# Nanobody against a TlpA family disulfide reductase

The surface covered here is the active-site face of a TlpA family protein disulfide reductase from Trueperella sp. These enzymes have a thioredoxin-like fold and use a pair of cysteines to handle disulfide bonds. The binder, a nanobody, sits over the tryptophan and first cysteine of that motif, the start of the helix that follows, and several neighboring loops. The patch is mixed: an exposed aromatic ring, small nonpolar side chains, open backbone, and a few charged groups.

Everything below is computed, not measured: complex structures are predicted, and binding effects are read from those models and how confident their interfaces look. Whether any of these designs binds in reality is unknown.

Target sequence: GDAPPPEVGQPAPEFSVLDIDGNPVVLDRLDGPTWLIFNATWCSACRAETPDIQAVQDARGDEFNLVSVWVNEPRDVVQGYVDRMGLDYVHVVDSTAEIASTYRTMGVPSHYFIDSDGVLQEIYVGGLSQAQMNEKLDALN

Starting design: QVQLQESGGGLVQAGGSLRLSCAASGSLPSNYAAGWYRQAPGKQREFVAISFGDVRYSAGSVKGRFTISRDNAKNTVYLQMNSLEPEDTAVYYCNVSTEPAFYWGQGTQVTVSA

Backbone model:
Amino acid sequence: GDAPPPEVGQPAPEFSVLDIDGNPVVLDRLDGPTWLIFNATWCSACRAETPDIQAVQDARGDEFNLVSVWVNEPRDVVQGYVDRMGLDYVHVVDSTAEIASTYRTMGVPSHYFIDSDGVLQEIYVGGLSQAQMNEKLDALN
Amino acid sequence: QVQLQESGGGLVQAGGSLRLSCAASGSLPSNYAAGWYRQAPGKQREFVAISFGDVRYSAGSVKGRFTISRDNAKNTVYLQMNSLEPEDTAVYYCNVSTEPAFYWGQGTQVTVSA
């Protein structure tokens, strides 16, 4: 079905999928704030920010849910990258861009910051520095 | 603004070959992914092949039979389809994904008769 387009101040569009390891990810059942990222293994800006994303997850991961959505790529390509980079947060393979379409995501990387009530607080298109990541996560309270 | 136009589809007998082309109008950045996807009636769209940088990867169901390639001088992406089977019948879509935008073609029909 056609969820409404994402809008700051409104509930984030819902999805219910399996992550790359086969575990369920149901957005409206995540407790606490959510940092949702759309990216791709070929994307230079995505690759540049990935070590910082992992560092923030290592430092603050108990404060939020981190979900990375890999757009228009097959599982095997994503799995290879995740393994090589040691990325140990939640990864969803959106190989035909169904989740990206629901979010009206037109490019990568794209960041969605969702508060603990499931309300979108910020949409940011483009790469973030670690300082910006922390600033945006702090604002979710 | 980038627009994608697929061509090369059609009717072919099982065992035959087709080459699909996807011509991009407009300027593409040097860093992008090009892919082919397909959708048979009543089924979900599925991944067929992807190319970015030196990576070329085809889905298991078509591995060894379908090969993606690019001609940067012509701004065109190809799918060489060999040893076609009736189950390859579908509308084939080209995708070009860039950092600021994702682009899809309108699709080209491939029909493989027994």

Both chains are numbered sequentially, so binder positions do not follow an antibody numbering scheme. In the starting model, CDR1 and CDR3 of the binder meet around the target's W42. CDR2 reaches toward P74, D76 and V77, and the end of CDR3 runs along M106, G107 and V108. Each round tests a change on the working design, which is replaced only when a variant is predicted to be better.

## Round 1: N31K

N31 sits in CDR1 of the binder. When N31K is introduced into the working design, predicted binding to the target declines sharply, so the substitution is dropped. The original asparagine hydrogen-bonds to the backbone of the target's W42 and to S44. With lysine, the model gives no trustworthy placement, so no replacement contacts can be read. A likely reason is that a longer, charged chain cannot stand in for a compact amide here.

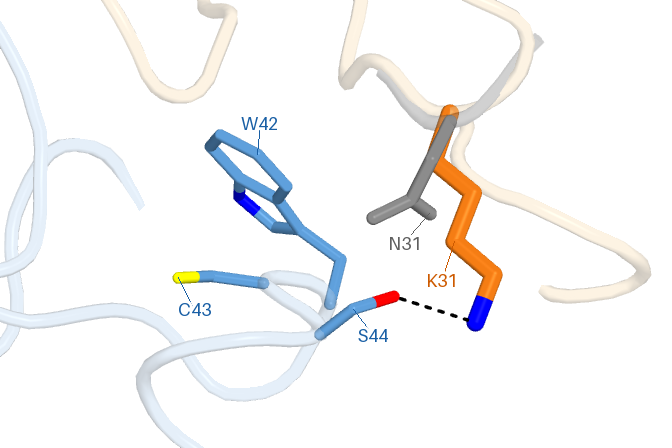
Close-up of N31K, with the old side chain in gray, the new one in orange, and the target's W42, C43 and S44 in blue. In every panel, a dashed line is a polar contact in that particular model; a bond that most other predictions lack is treated as absent in the text.

## Round 2: E99Q

E99 is in CDR3. The E99Q variant's predicted binding falls far below that of the working design, which stays unchanged. The glutamate side chain hydrogen-bonds to the backbone of the target's S44 and A45 and rests against C43, while its own backbone pairs with V108. The glutamine model is too uncertain to show what survives. Since the two side chains are nearly the same size, the lost negative charge is the likeliest culprit.

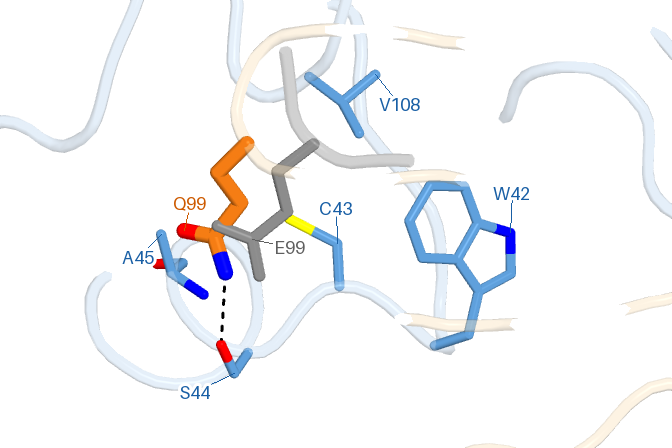
Close-up of E99Q, with the target's W42, C43, S44, A45 and V108 drawn.

## Round 3: P100L

P100 lies in CDR3, next to E99. The model suggests that P100L leaves affinity for the target higher than before, and the substitution is carried forward. The contacts do not explain why. Proline touches the target's M106 and G107 only lightly, and leucine does the same. The nearby F102 even loses a backbone-to-backbone hydrogen bond with M106 in this model. Leucine does free the backbone from proline's rigid ring, which may help the loop settle, but that is only a guess.

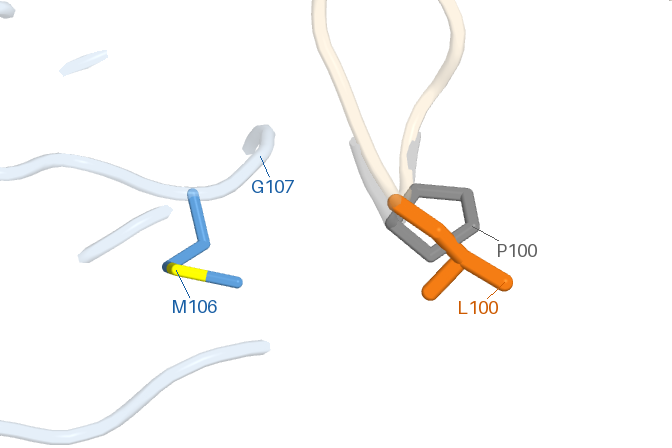
Close-up of P100L, with the target's M106 and G107 drawn.

## Round 4: Y57H

Y57 is in CDR2, facing the target's P74, D76 and V77. With Y57H, the binder is likely a better one than the working design, by prediction, and the histidine is kept. Tyrosine packs against all three residues and hydrogen-bonds to D76. Histidine gives up P74 but keeps the hydrogen bond and the packing on D76 and V77. In CDR3, F102 also gains packing on M106. A smaller, more polar ring that can carry positive charge plausibly suits a spot beside an aspartate.

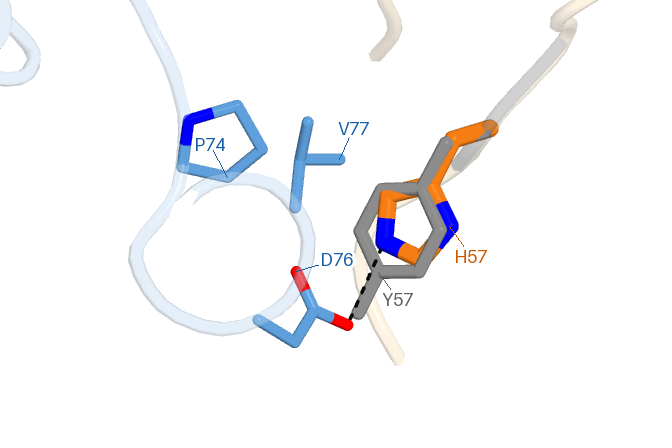
Close-up of Y57H, with the target's P74, D76 and V77 drawn.

## Round 5: A33S

A33 is a small CDR1 residue lying against the target's W42. When A33S is introduced into the working design, predicted binding holds about steady, so the alanine stays. Serine keeps the packing on W42 and adds a hydrogen bond to it. The extra bond brings no predicted gain, perhaps because the hydroxyl must give up water to make it.

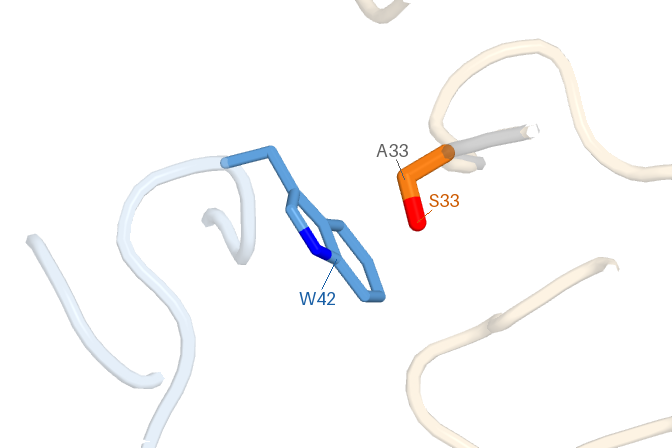
Close-up of A33S, with the target's W42 drawn.

## Round 6: I50V + L100R

This round pairs I50V in CDR2 with L100R in CDR3. The double variant is predicted to underperform the working design by a wide margin, and neither substitution is kept. I50 packs on the target's E73 and P74, while the shorter valine holds only P74. R100 brushes M106 and G107 as lightly as L100 did. Elsewhere, the binder's Y37 and R45 lose their packing on T96. The trimmed side chain and the added positive charge could each contribute, but nothing here separates them.

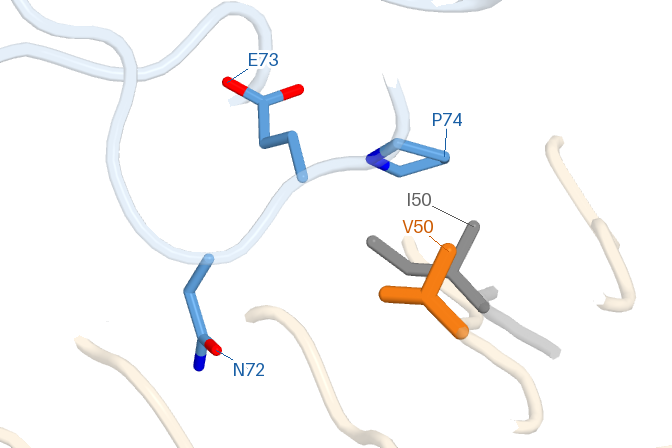
Close-up of I50V, with the target's N72, E73 and P74 drawn.

## Round 7: A101L

A101 is in CDR3, where its backbone pairs with that of the target's M106. The model suggests that A101L leaves affinity far lower than before, and the alanine is retained. On paper the contacts look richer: the backbone pairing survives, L101 packs on M106, and H57 regains P74. The listed contacts therefore don't account for the drop. Leucine's extra bulk may strain a tight part of the loop.

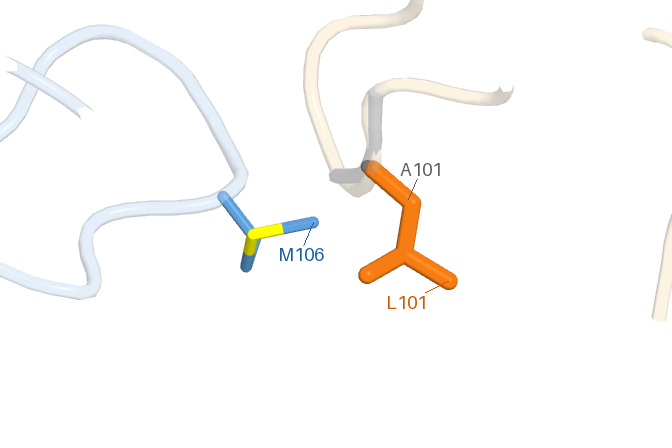
Close-up of A101L, with the target's M106 drawn.

## Round 8: S97A

S97 lies near the start of CDR3. With S97A, the binder is likely much poorer than the working design, according to the prediction, so the serine remains. It packs on the target's W42 and hydrogen-bonds to N72. Alanine is similar in size but has no hydroxyl to make that bond, which probably matters. The variant's own pose is too uncertain to read further.

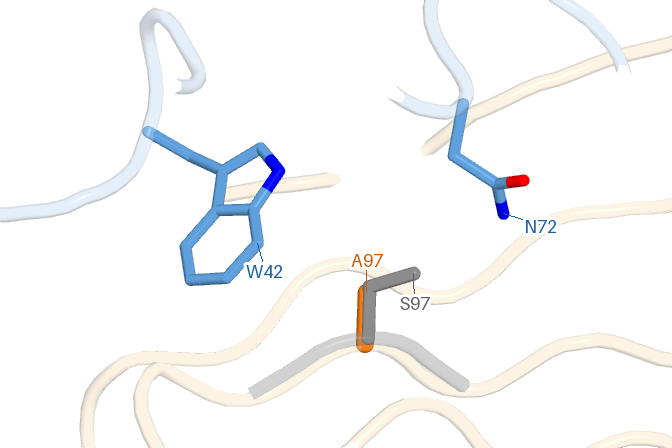
Close-up of S97A, with the target's W42 and N72 drawn.

## Round 9: F102Y

F102, near the end of CDR3, packs on the target's V71, T105, M106, G107 and V108, and its backbone pairs with M106. When F102Y is introduced into the working design, predicted binding declines severely, and the phenylalanine stays. Tyrosine still packs on V71, T105 and G107 but loses M106 and V108, along with the backbone pairing. H57 picks up P74, without rescuing the variant. The added hydroxyl is probably unwelcome in such largely nonpolar surroundings.

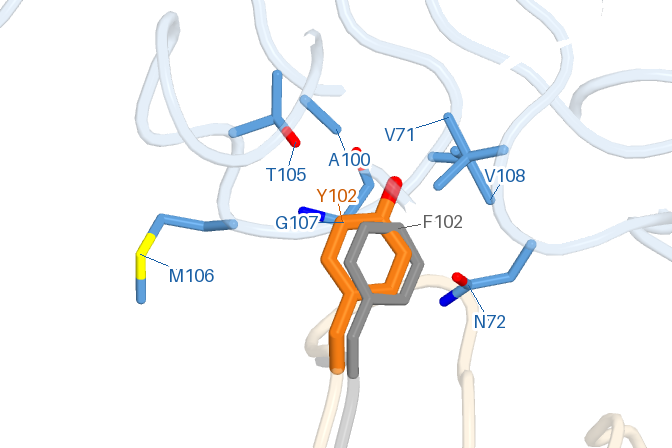
Close-up of F102Y, with the target's V71, N72, A100, T105, M106, G107 and V108 drawn.

## Round 10: N95D

N95 sits at the base of CDR3 and makes only slight contact with the target's N72. The N95D variant's binding is predicted to trail the working design by a large margin, so the asparagine is retained. Aspartate matches asparagine in size but brings a negative charge. That charge may be unfavorable here, with E73 next to N72 in the target chain. No dependable pose is available to test the idea.

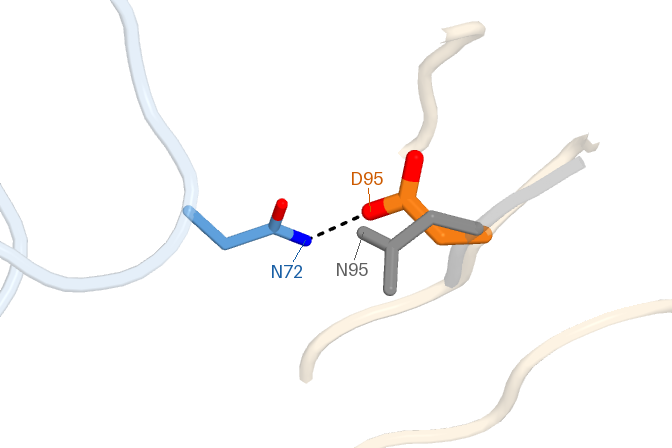
Close-up of N95D, with the target's N72 drawn.

## Round 11: F102I

This round returns to F102, replacing its aromatic ring with a branched aliphatic chain. The model suggests that F102I leaves affinity much lower than before, and the working design is unchanged. The broad packing shrinks to light touches on the target's V71, N72 and M106, and the backbone pairing with M106 disappears. N95 gains a hydrogen bond to N72, which does not make up the difference. Isoleucine is nonpolar too, so greasiness alone seems insufficient.

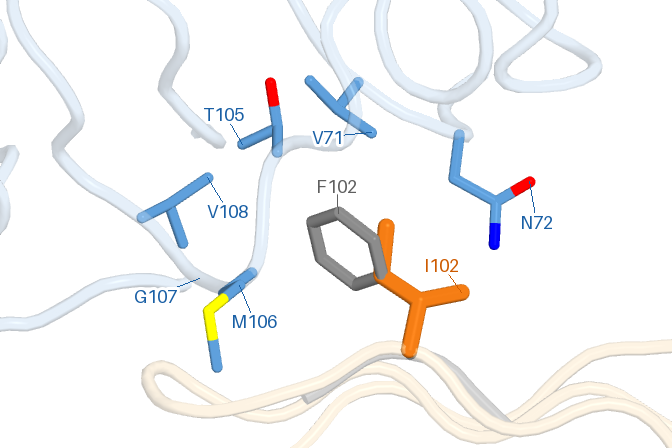
Close-up of F102I, with the target's V71, N72, T105, M106, G107 and V108 drawn.

## Round 12: N31S

This substitution revisits N31 in CDR1 with a shorter polar side chain. N31S likely makes a poorer binder than the working design, by prediction, though the drop is milder than with N31K. The asparagine stays. Serine keeps the hydrogen bond to the backbone of the target's W42 but loses the one to S44, while H57 gains packing on P74. The shorter side chain probably cannot serve both partners.

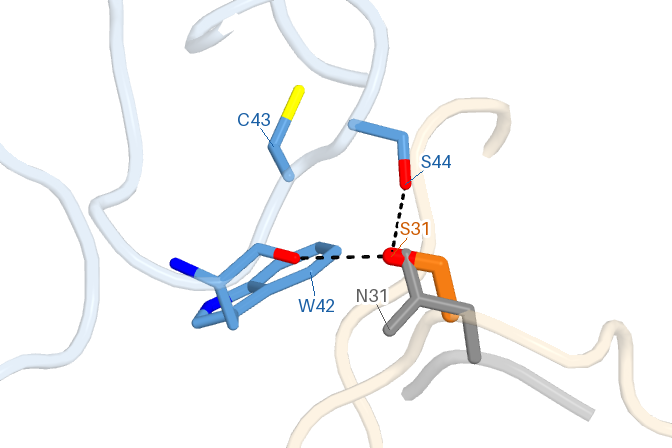
Close-up of N31S, with the target's W42, C43 and S44 drawn.

## Round 13: F102L

Here F102 becomes leucine, which is flexible and nonpolar. When F102L is introduced into the working design, predicted binding drops steeply, and the substitution is rejected. The phenylalanine's packing across V71 and the T105 to V108 stretch of the target has no readable counterpart, because the model does not place the variant reliably. The loss of the flat aromatic ring is the likely reason.

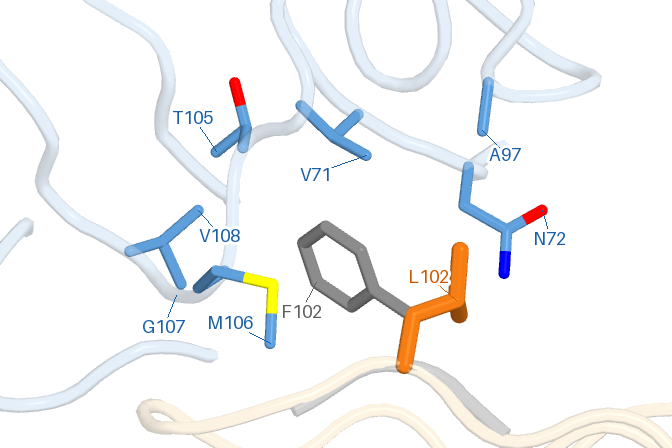
Close-up of F102L, with the target's V71, N72, A97, T105, M106, G107 and V108 drawn.

## Round 14: T98F

T98 is in CDR3, lightly touching the target's W42, G107 and V108. The T98F variant's binding is predicted to be far weaker than the working design's, so the threonine remains. Phenylalanine is much larger, and there may be no room for it between loop and target. The uncertain model cannot show where the ring would go.

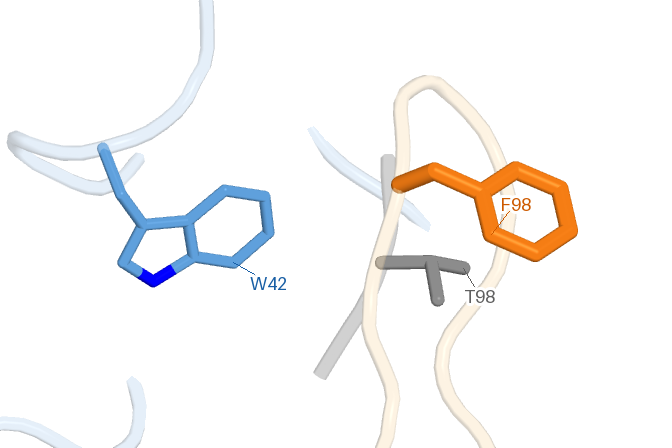
Close-up of T98F, with the target's W42 drawn.

## Round 15: F102Q

F102Q puts a polar amide where the aromatic ring sits. The model suggests that it leaves affinity far lower than before, and the phenylalanine is kept. No reliable pose emerges for the glutamine. A polar, non-aromatic chain is a poor expected match for the mostly nonpolar surface around the target's V71, M106 and V108.

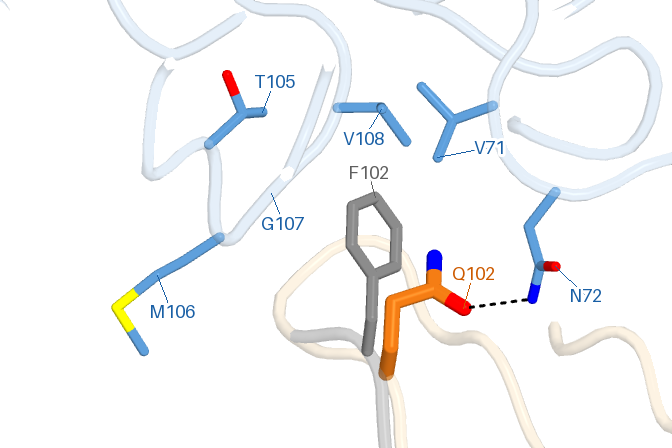
Close-up of F102Q, with the target's V71, N72, T105, M106, G107 and V108 drawn.

## Round 16: Y32N + G53D

This round joins Y32N in CDR1 to G53D in CDR2. The pair likely makes a better binder than the working design, by prediction, and both are carried forward. N32 touches the target's W42 as lightly as Y32 did. G53 had no steady contact, whereas D53 forms a salt bridge with R47. N31 also gains packing on W42 and a hydrogen bond to the backbone of S44, and H57 packs on P74. The new pairing of opposite charges is a plausible contributor, but the two substitutions were never tested apart.

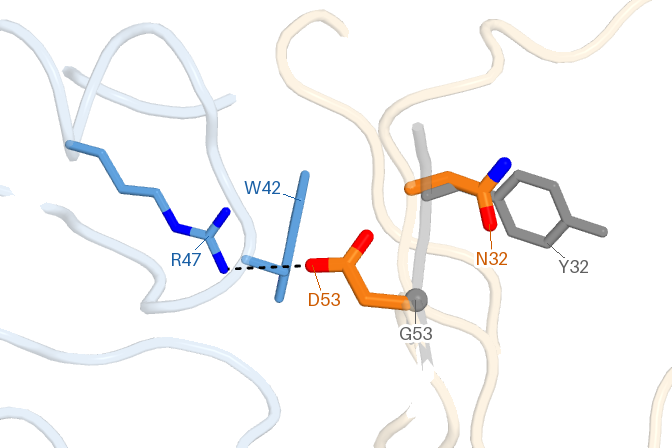
Close-up of Y32N + G53D, with the target's W42 and R47 drawn.

## The resulting design

The best design overall carries Y32N, G53D, Y57H and P100L. It is predicted to bind far better than the starting design, with a confidently modelled interface.

Final design: QVQLQESGGGLVQAGGSLRLSCAASGSLPSNNAAGWYRQAPGKQREFVAISFDDVRHSAGSVKGRFTISRDNAKNTVYLQMNSLEPEDTAVYYCNVSTELAFYWGQGTQVTVSA

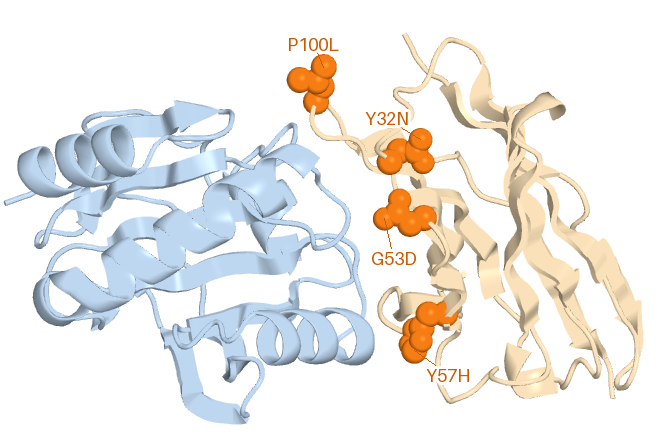
The whole final complex, with the target in pale blue, the binder in pale orange, and the side chains that differ from the start as orange spheres.

## What this target wants from a binder

The predictions favor a CDR3 that is left largely alone. Position 102 needs phenylalanine: tyrosine, isoleucine, leucine and glutamine all fare far worse, so both the ring and its lack of a hydroxyl seem to count. Position 99 wants a glutamate facing the backbone of S44 and A45, and position 97 a serine that can reach N72. A large side chain at 98 or 101, or a negative charge at 95, is best avoided. Leucine beats proline at 100, for reasons the contacts leave open.

Around W42, the predictions favor asparagine at 31, since serine is worse and lysine much worse. Position 33 accepts alanine or serine about equally.

In CDR2, histidine is preferred over tyrosine at 57, beside D76. An aspartate at 53 can pair with R47, though its benefit is known only together with Y32N. Shortening I50 remains suspect rather than settled, because valine was tried only alongside L100R.

Contacts alone are an imperfect guide. H57 packs on P74 in the final design, but also in several variants predicted to be worse, and A101L gains contacts while losing predicted affinity.